Substitutions in a helical minibinder against a DUF2577 protein

Target, a DUF2577 domain-containing protein from Bacillota: MPNMVEIIKMAAIDAVNDSKPTTVVFGNVLSTAPLAISIDQKLILKEAHLILTNNVKEHVVEISDELGGKRKFTVYNGLTAGDSVIMIQLQGGQKYLVFDKVVKE

Starting binder, 79 residues: SKEEEKKEGKFLYKIYKAIYKLDIKEVSKALKKAKKELAEAEEEDEEIENEIADLELILEILEKALSFLKKYYKAFMAS

Computed backbone of the complex, before any changes:
Amino acid sequence: MPNMVEIIKMAAIDAVNDSKPTTVVFGNVLSTAPLAISIDQKLILKEAHLILTNNVKEHVVEISDELGGKRKFTVYNGLTAGDSVIMIQLQGGQKYLVFDKVVKE
Amino acid sequence: SKEEEKKEGKFLYKIYKAIYKLDIKEVSKALKKAKKELAEAEEEDEEIENEIADLELILEILEKALSFLKKYYKAFMAS
Repeated sequence: MPNMVEIIKMAAIDAVNDSKPTTVVFGNVLSTAPLAISIDQKLILKEAHLILTNNVKEHVVEISDELGGKRKFTVYNGLTAGDSVIMIQLQGGQKYLVFDKVVKE
Repeated sequence: SKEEEKKEGKFLYKIYKAIYKLDIKEVSKALKKAKKELAEAEEEDEEIENEIADLELILEILEKALSFLKKYYKAFMAS
């Protein structure tokens, strides 16, 4: 049975596949300062060609608890070297959306 | 234990639901702005049209991801 983290990642991949975008590619994060992602061991994309979702950014969210109170949580989803990501090539072929981190297997 | 897994799963679900809602809100806002810019353009603007197509695709994927997350979460909690 998949655990909840696996379910979250499955939902992201299934959404990409169900939408049938023209070009889906998987990348590997080489560095984060500056941000560089490799595709197919041939192409290295740098920050000017990358657009990130909040799925791969560090940010704060507010969550309501069961008693109606609100709590703030820092989401540490920022990219790190070695991460695998699912990406969508955008119109014109010059920019890529980094949609989410994925499990390589 | 199974009870601990469901408690942690509910927390993770709330986090990712909030992340997707923020993504959808931001893309929807950008899409509205891009459509307004296209309507105000004096001539056809292929760059704005491509941006709109990209944003519409991104929004579709985000909305499906939230939908699948909710569906799979319900199954996880029922197991």

The site combines the target's N-terminal helix, which presents a nonpolar face beside acidic Asp14 and Asp18, with hydrophobic strand residues and polar loops. The binder's first helix lies mainly against target Val61, Ile63, Phe73 and the Asn54 loop. Its second runs from the target's Gln91 loop, past Leu97 and Phe99, and along the N-terminal helix. All structures and outcomes here express a computed view of the interface, not a laboratory measurement. Each trial alters the baseline, the best binder so far.

1. G9S, E26Q and D54R give a variant predicted to bind more weakly, so the starting design remains the baseline. Binder Asp54 packs against target Leu90 and Gln91 and hydrogen-bonds to the latter's backbone, whereas arginine, perhaps too long, finds no stable partner. Binder Gln26 loses the hydrogen bond to target Asn54, although Ser9 gains packing on target Met4.

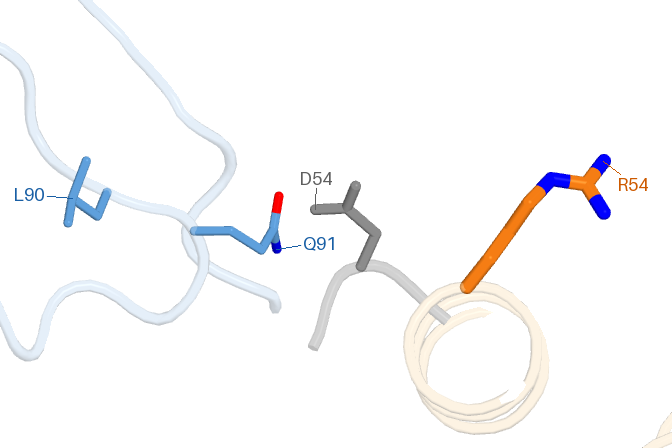
D54R beside target Leu90 and Gln91, with the old side chain gray, the new one orange and target residues blue. Only one of the repeated predictions is pictured each time, with dashes for its possible hydrogen bonds; the text follows the consensus of the predictions, so the two can differ.

2. With N50D, D54N and Y72R, the design is predicted to bind more tightly and becomes the baseline. Binder Arg72 keeps tyrosine's packing on the target helix and replaces its hydrogen bond to Asp14 with a salt bridge. Binder Asn54 preserves aspartate's contacts, while Asp50 also reaches target Gly92. The charge pairing plausibly helps, though its contribution is not isolated.

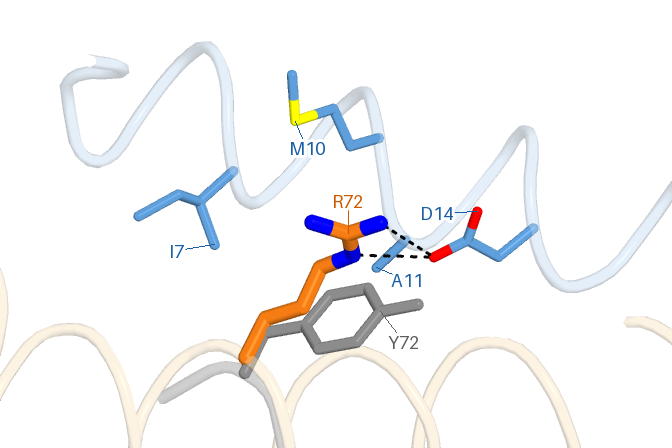
Y72R with target Ile7, Met10, Ala11 and Asp14.

3. The combination of F11I, E26P and R72A is predicted to bind far more weakly. No reliable placement emerges, leaving only the old contacts as evidence. Alanine cannot pair with target Asp14, isoleucine removes the ring facing target Phe73, and proline may distort the binder's first helix.

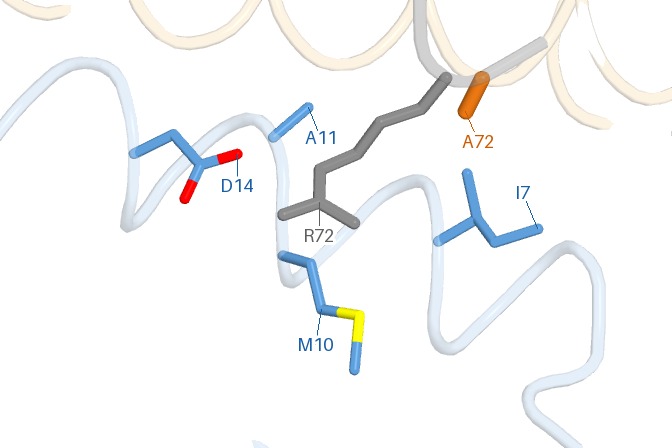
R72A, overlaid on the baseline pose, with target Ile7, Met10, Ala11 and Asp14.

4. Y20R, L62P and L69R also yield far weaker predicted binding, and the binder's position becomes uncertain. The replaced leucines cover target Phe99 and Ile8, and the tyrosine hydrogen-bonds to target Asn55. A proline within the second helix or a charge against a nonpolar surface could each be costly.

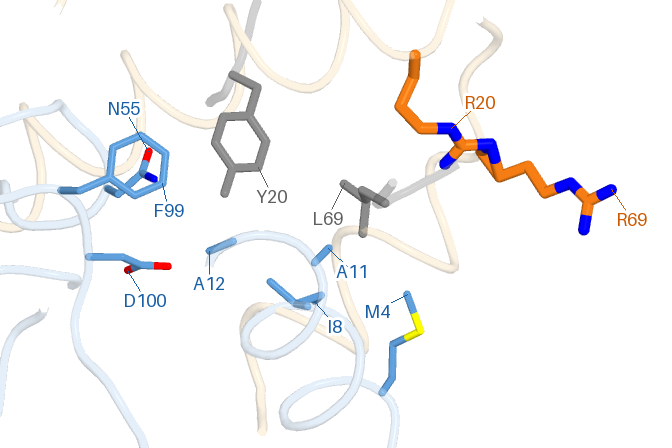
Y20R and L69R, overlaid on the baseline pose, near target Ile8, Asn55 and Phe99.

5. Carrying L22Q, E46K and F68L, the binder is predicted to bind more tightly, and all three substitutions are kept. Binder Leu68 still covers target Ala11, Asp14 and Ala15 but no longer reaches Asp18, which also loses its salt bridge to binder Lys64. Binder Gln22 only grazes target Asn54, and Lys46 has no lasting partner. These changes, mostly losses, do not explain the improvement.

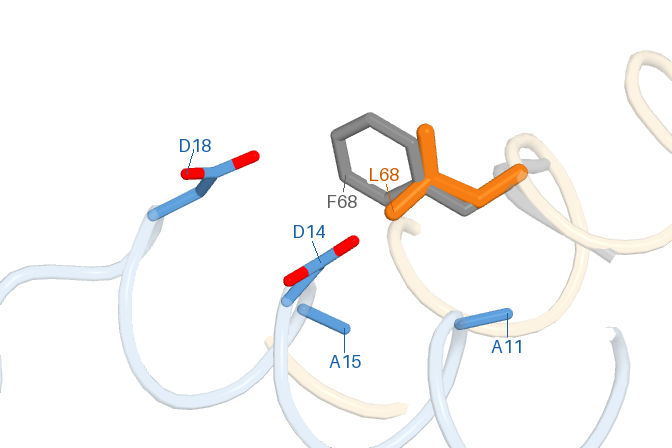
F68L with target Ala11, Asp14, Ala15 and Asp18.

6. After I15L, E60L and R72L, the design is predicted to bind far more weakly. Binder Leu72 packs on the target helix but forfeits the Asp14 salt bridge. Binder Leu15, branched differently from isoleucine, keeps target Ile63 but loses Phe73. New packing between binder Leu60 and target Ser19 apparently cannot compensate.

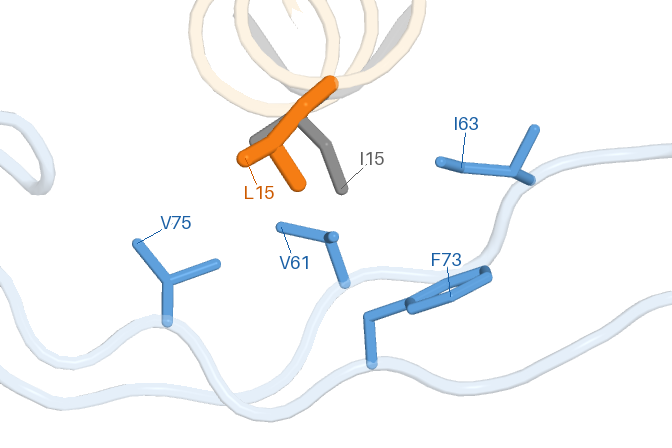
I15L among target Val61, Ile63, Phe73 and Val75.

7. K14E, D50N and R72Y weaken predicted binding. Binder Glu14 still rests on target Ile63, and Asn50 adds a hydrogen bond to target Gln91. Binder Tyr72 covers more of the target helix than arginine but offers Asp14 only a neutral partner, suggesting that charge matters more here than coverage.

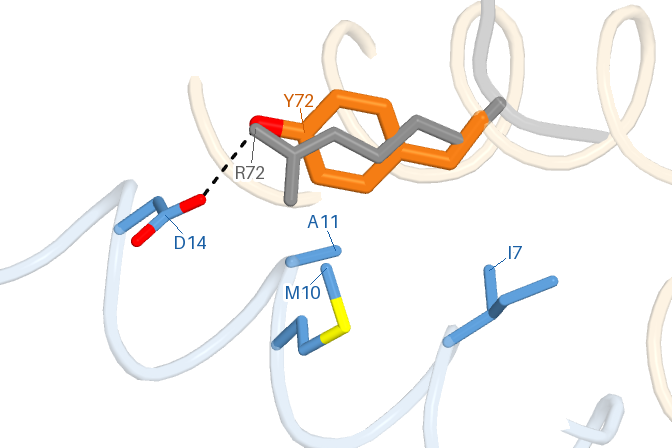
R72Y with target Ile7, Met10, Ala11 and Asp14.

8. The I58A and F76V variant is predicted to bind far more weakly. Both substitutions shorten hydrophobic side chains on the second helix. Binder Ala58 scarcely reaches target Leu97, while Val76 loses target Met4 and only brushes Ile7. Both patches probably need more bulk to exclude water.

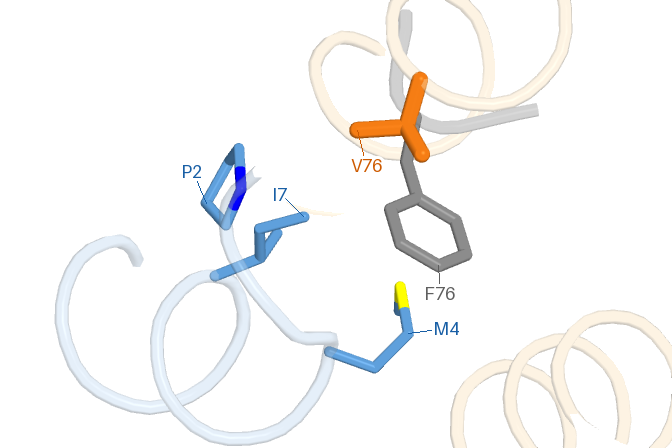
F76V with target Pro2, Met4 and Ile7.

9. L68Y, L69F and F76W produce a design predicted to bind far more weakly. The larger side chains keep their partners, with binder Tyr68 adding a hydrogen bond to target Asp18 and Phe69 reaching target Met4. However, binder Ile19 and Glu26 lose contacts with target Asn55 and Asn54, respectively. Extra bulk may shift the binder, though the contacts do not establish this.

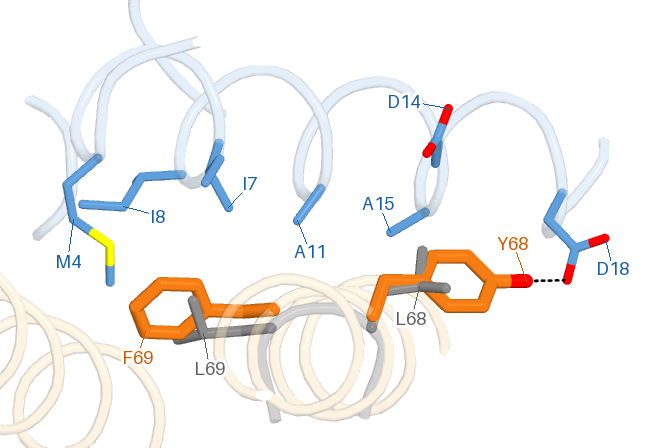
L68Y and L69F along target Met4, Ile8, Ala11, Asp14 and Asp18.

10. With L62F, L68F and F76D, predicted binding is far weaker. The new phenylalanines extend to target Thr53 and Asp18, respectively, but binder Asp76 loses target Met4 and sets a carboxylate against nonpolar Ile7. The cost of stripping water from that charge may outweigh the added packing.

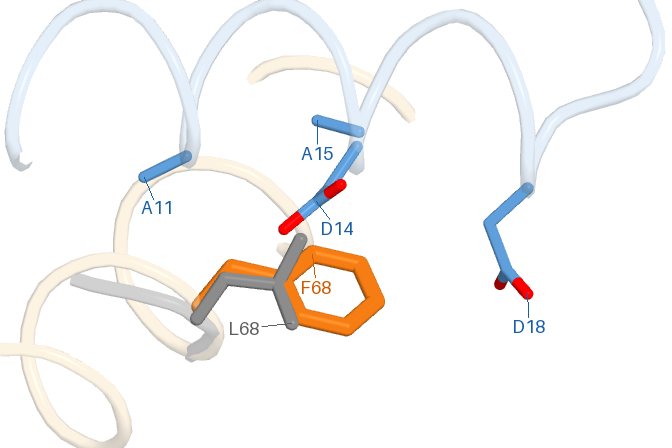
L68F with target Ala11, Asp14, Ala15 and Asp18.

11. G9I, I15M and A18V, all in the first helix, leave the design predicted to bind far more weakly. Binder Met15 abandons target Ile63 and Phe73 for Val75, while binder Ile9 packs on target Met4 and Val18 stays on target Val61. Flexible methionine may fit these strands less well than isoleucine.

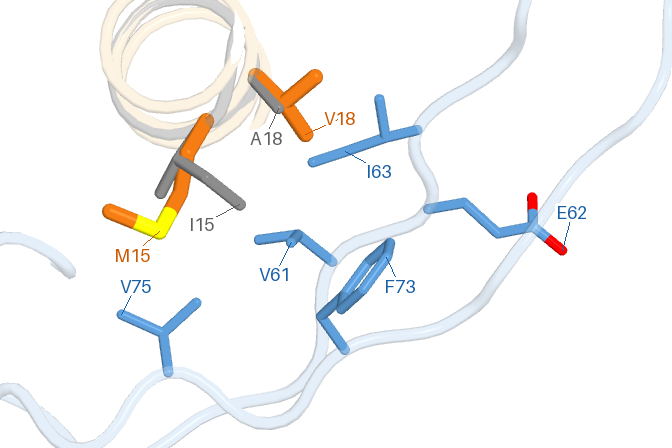
I15M and A18V with target Val61, Glu62, Ile63, Phe73 and Val75.

12. A binder bearing I19N, R72H and Y73L is predicted to bind far more weakly. Its Asn19 hydrogen-bonds to target Asn55 and His59 but gives up Val75, possibly a poor exchange, since polar groups already bond well with water. Binder His72 lacks the salt bridge to target Asp14, while Leu73 retains target Met4.

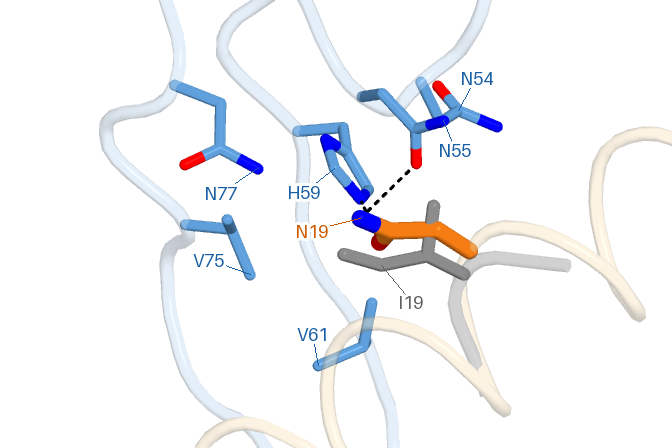
I19N among target Asn54, Asn55, His59 and Val75.

13. I61N and Y73V make predicted binding far weaker, with no dependable arrangement of the complex. In the baseline, binder Ile61 sits between target Ala15, Val16, Ser19 and Phe99, a largely nonpolar hollow that probably suits an amide poorly. Valine also removes the ring lying against target Met4.

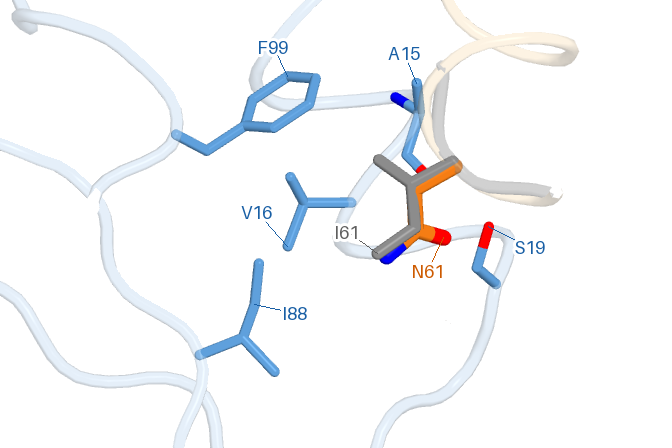
I61N, overlaid on the baseline pose, with target Ala15, Val16, Ser19, Ile88 and Phe99.

14. Given Y16A, Y73F and F76W, the design is predicted to bind far more weakly. Binder Ala16 still meets target Ile8 but cannot hydrogen-bond to Asn77. Binder Phe73 and Trp76 preserve the earlier packing, and the tryptophan bonds to the backbone of target Pro2. Losing the bulk of binder Tyr16 is one plausible cause.

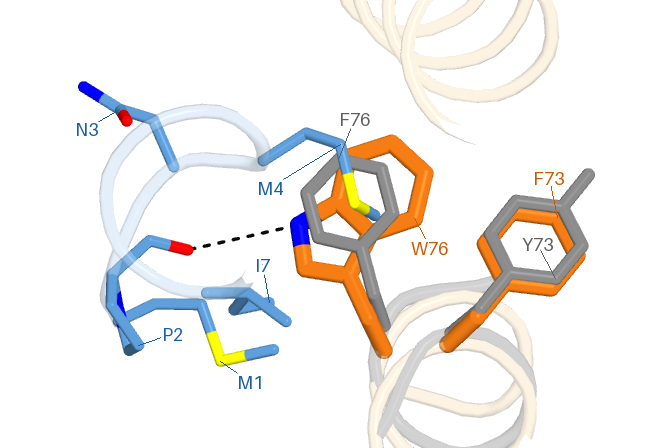
F76W and Y73F near target Pro2, Met4 and Ile7.

15. The N54H and L62F variant is predicted to bind far more weakly. Binder His54 retains asparagine's contacts with target Leu90 and Gln91, and Phe62 adds target Thr53. Binder Asp50 slips off target Gln91, but that hardly explains so large a decline.

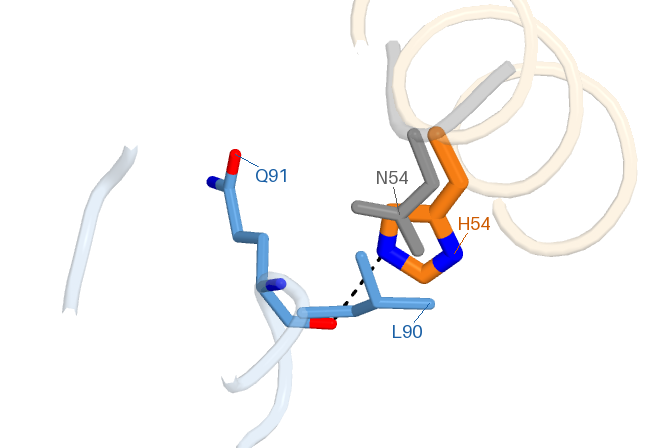
N54H beside target Leu90 and Gln91.

16. A18N with R72Y gives far weaker predicted binding. Binder Ala18 packs on target Val61, whereas the larger, polar asparagine only skims that strand. Binder Tyr72 again trades the salt bridge to target Asp14 for a hydrogen bond. Either substitution could contribute.

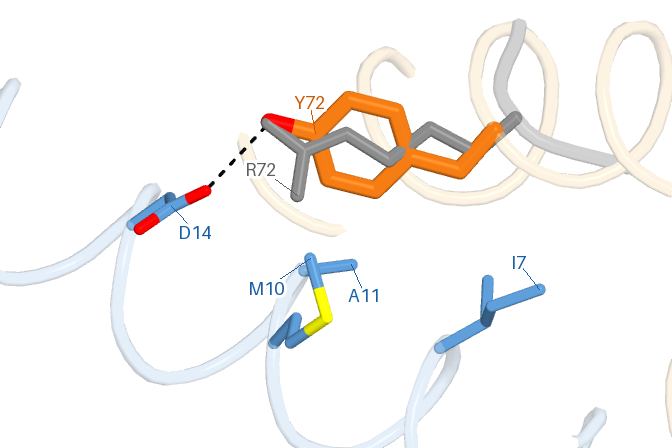
R72Y against target Ile7, Met10, Ala11 and Asp14.

17. With L12F, I15S and L68F, the binder is predicted to bind far more weakly and cannot be placed with confidence. Small, polar serine is unlikely to replace isoleucine's packing on target Ile63 and Phe73, although its effect cannot be separated from those of the phenylalanines.

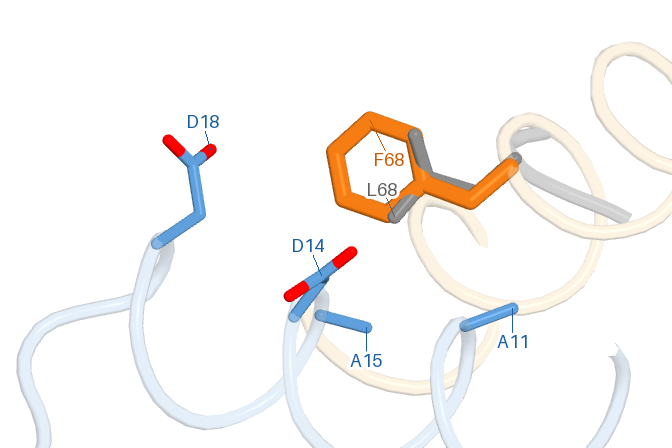
L68F, overlaid on the baseline pose, with target Ala11, Asp14, Ala15 and Asp18.

18. L12F and D23S give a design predicted to bind more tightly, and both are kept. Binder Phe12 meets target Val5, where leucine met Met4. Binder Ser23 retains a hydrogen bond to target Asn54 but sheds aspartate's backbone bond and packing. Nearby, binder Tyr20 now hydrogen-bonds to target Asn55, and binder Gln22 to the backbone of target Val60, suggesting a better seated first helix.

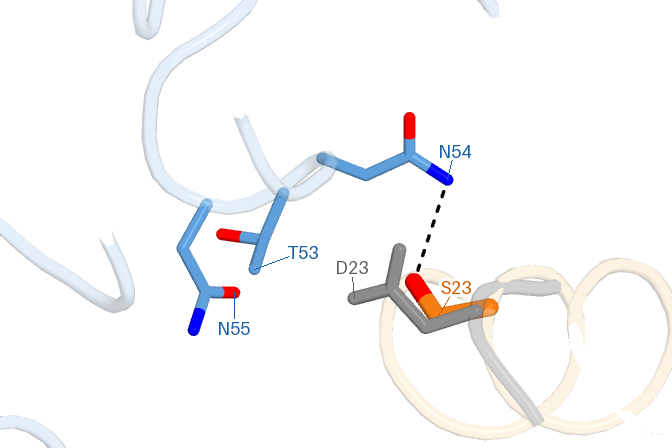
D23S with target Thr53, Asn54 and Asn55.

The best design combines the substitutions of trials 2, 5 and 18, has a confidently modelled interface, and is predicted to bind far more tightly than the start: SKEEEKKEGKFFYKIYKAIYKQSIKEVSKALKKAKKELAEAEEEDKEIEDEIANLELILEILEKALSLLKKRYKAFMAS

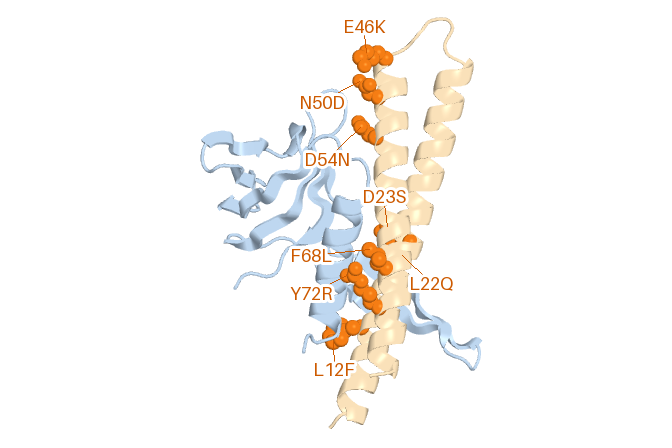
The final complex, with the target pale blue, the binder pale orange and side chains that differ from the start as orange spheres.

The predictions favor a closely fitted hydrophobic core, although every inference comes from grouped substitutions. On the binder's first helix, that means Ile15 against target Ile63 and Phe73, Ile19 against target Val75, small Ala18 against target Val61, and aromatic residues at 11 and 16. On its second, Ile58, Ile61 and Leu62 cover the target's Leu97 and Phe99 region, while binder Leu68, Leu69 and Phe76 follow the target helix.

Around this core, the predictions favor binder Arg72 opposite target Asp14, binder Asn54 at the backbone of target Gln91, and hydrogen-bonding side chains at binder positions 20, 22, 23 and 26. They disfavor designs with prolines in the helices, shortened or polar core residues, or larger rings at 62, 68 and 76, even when these add contacts.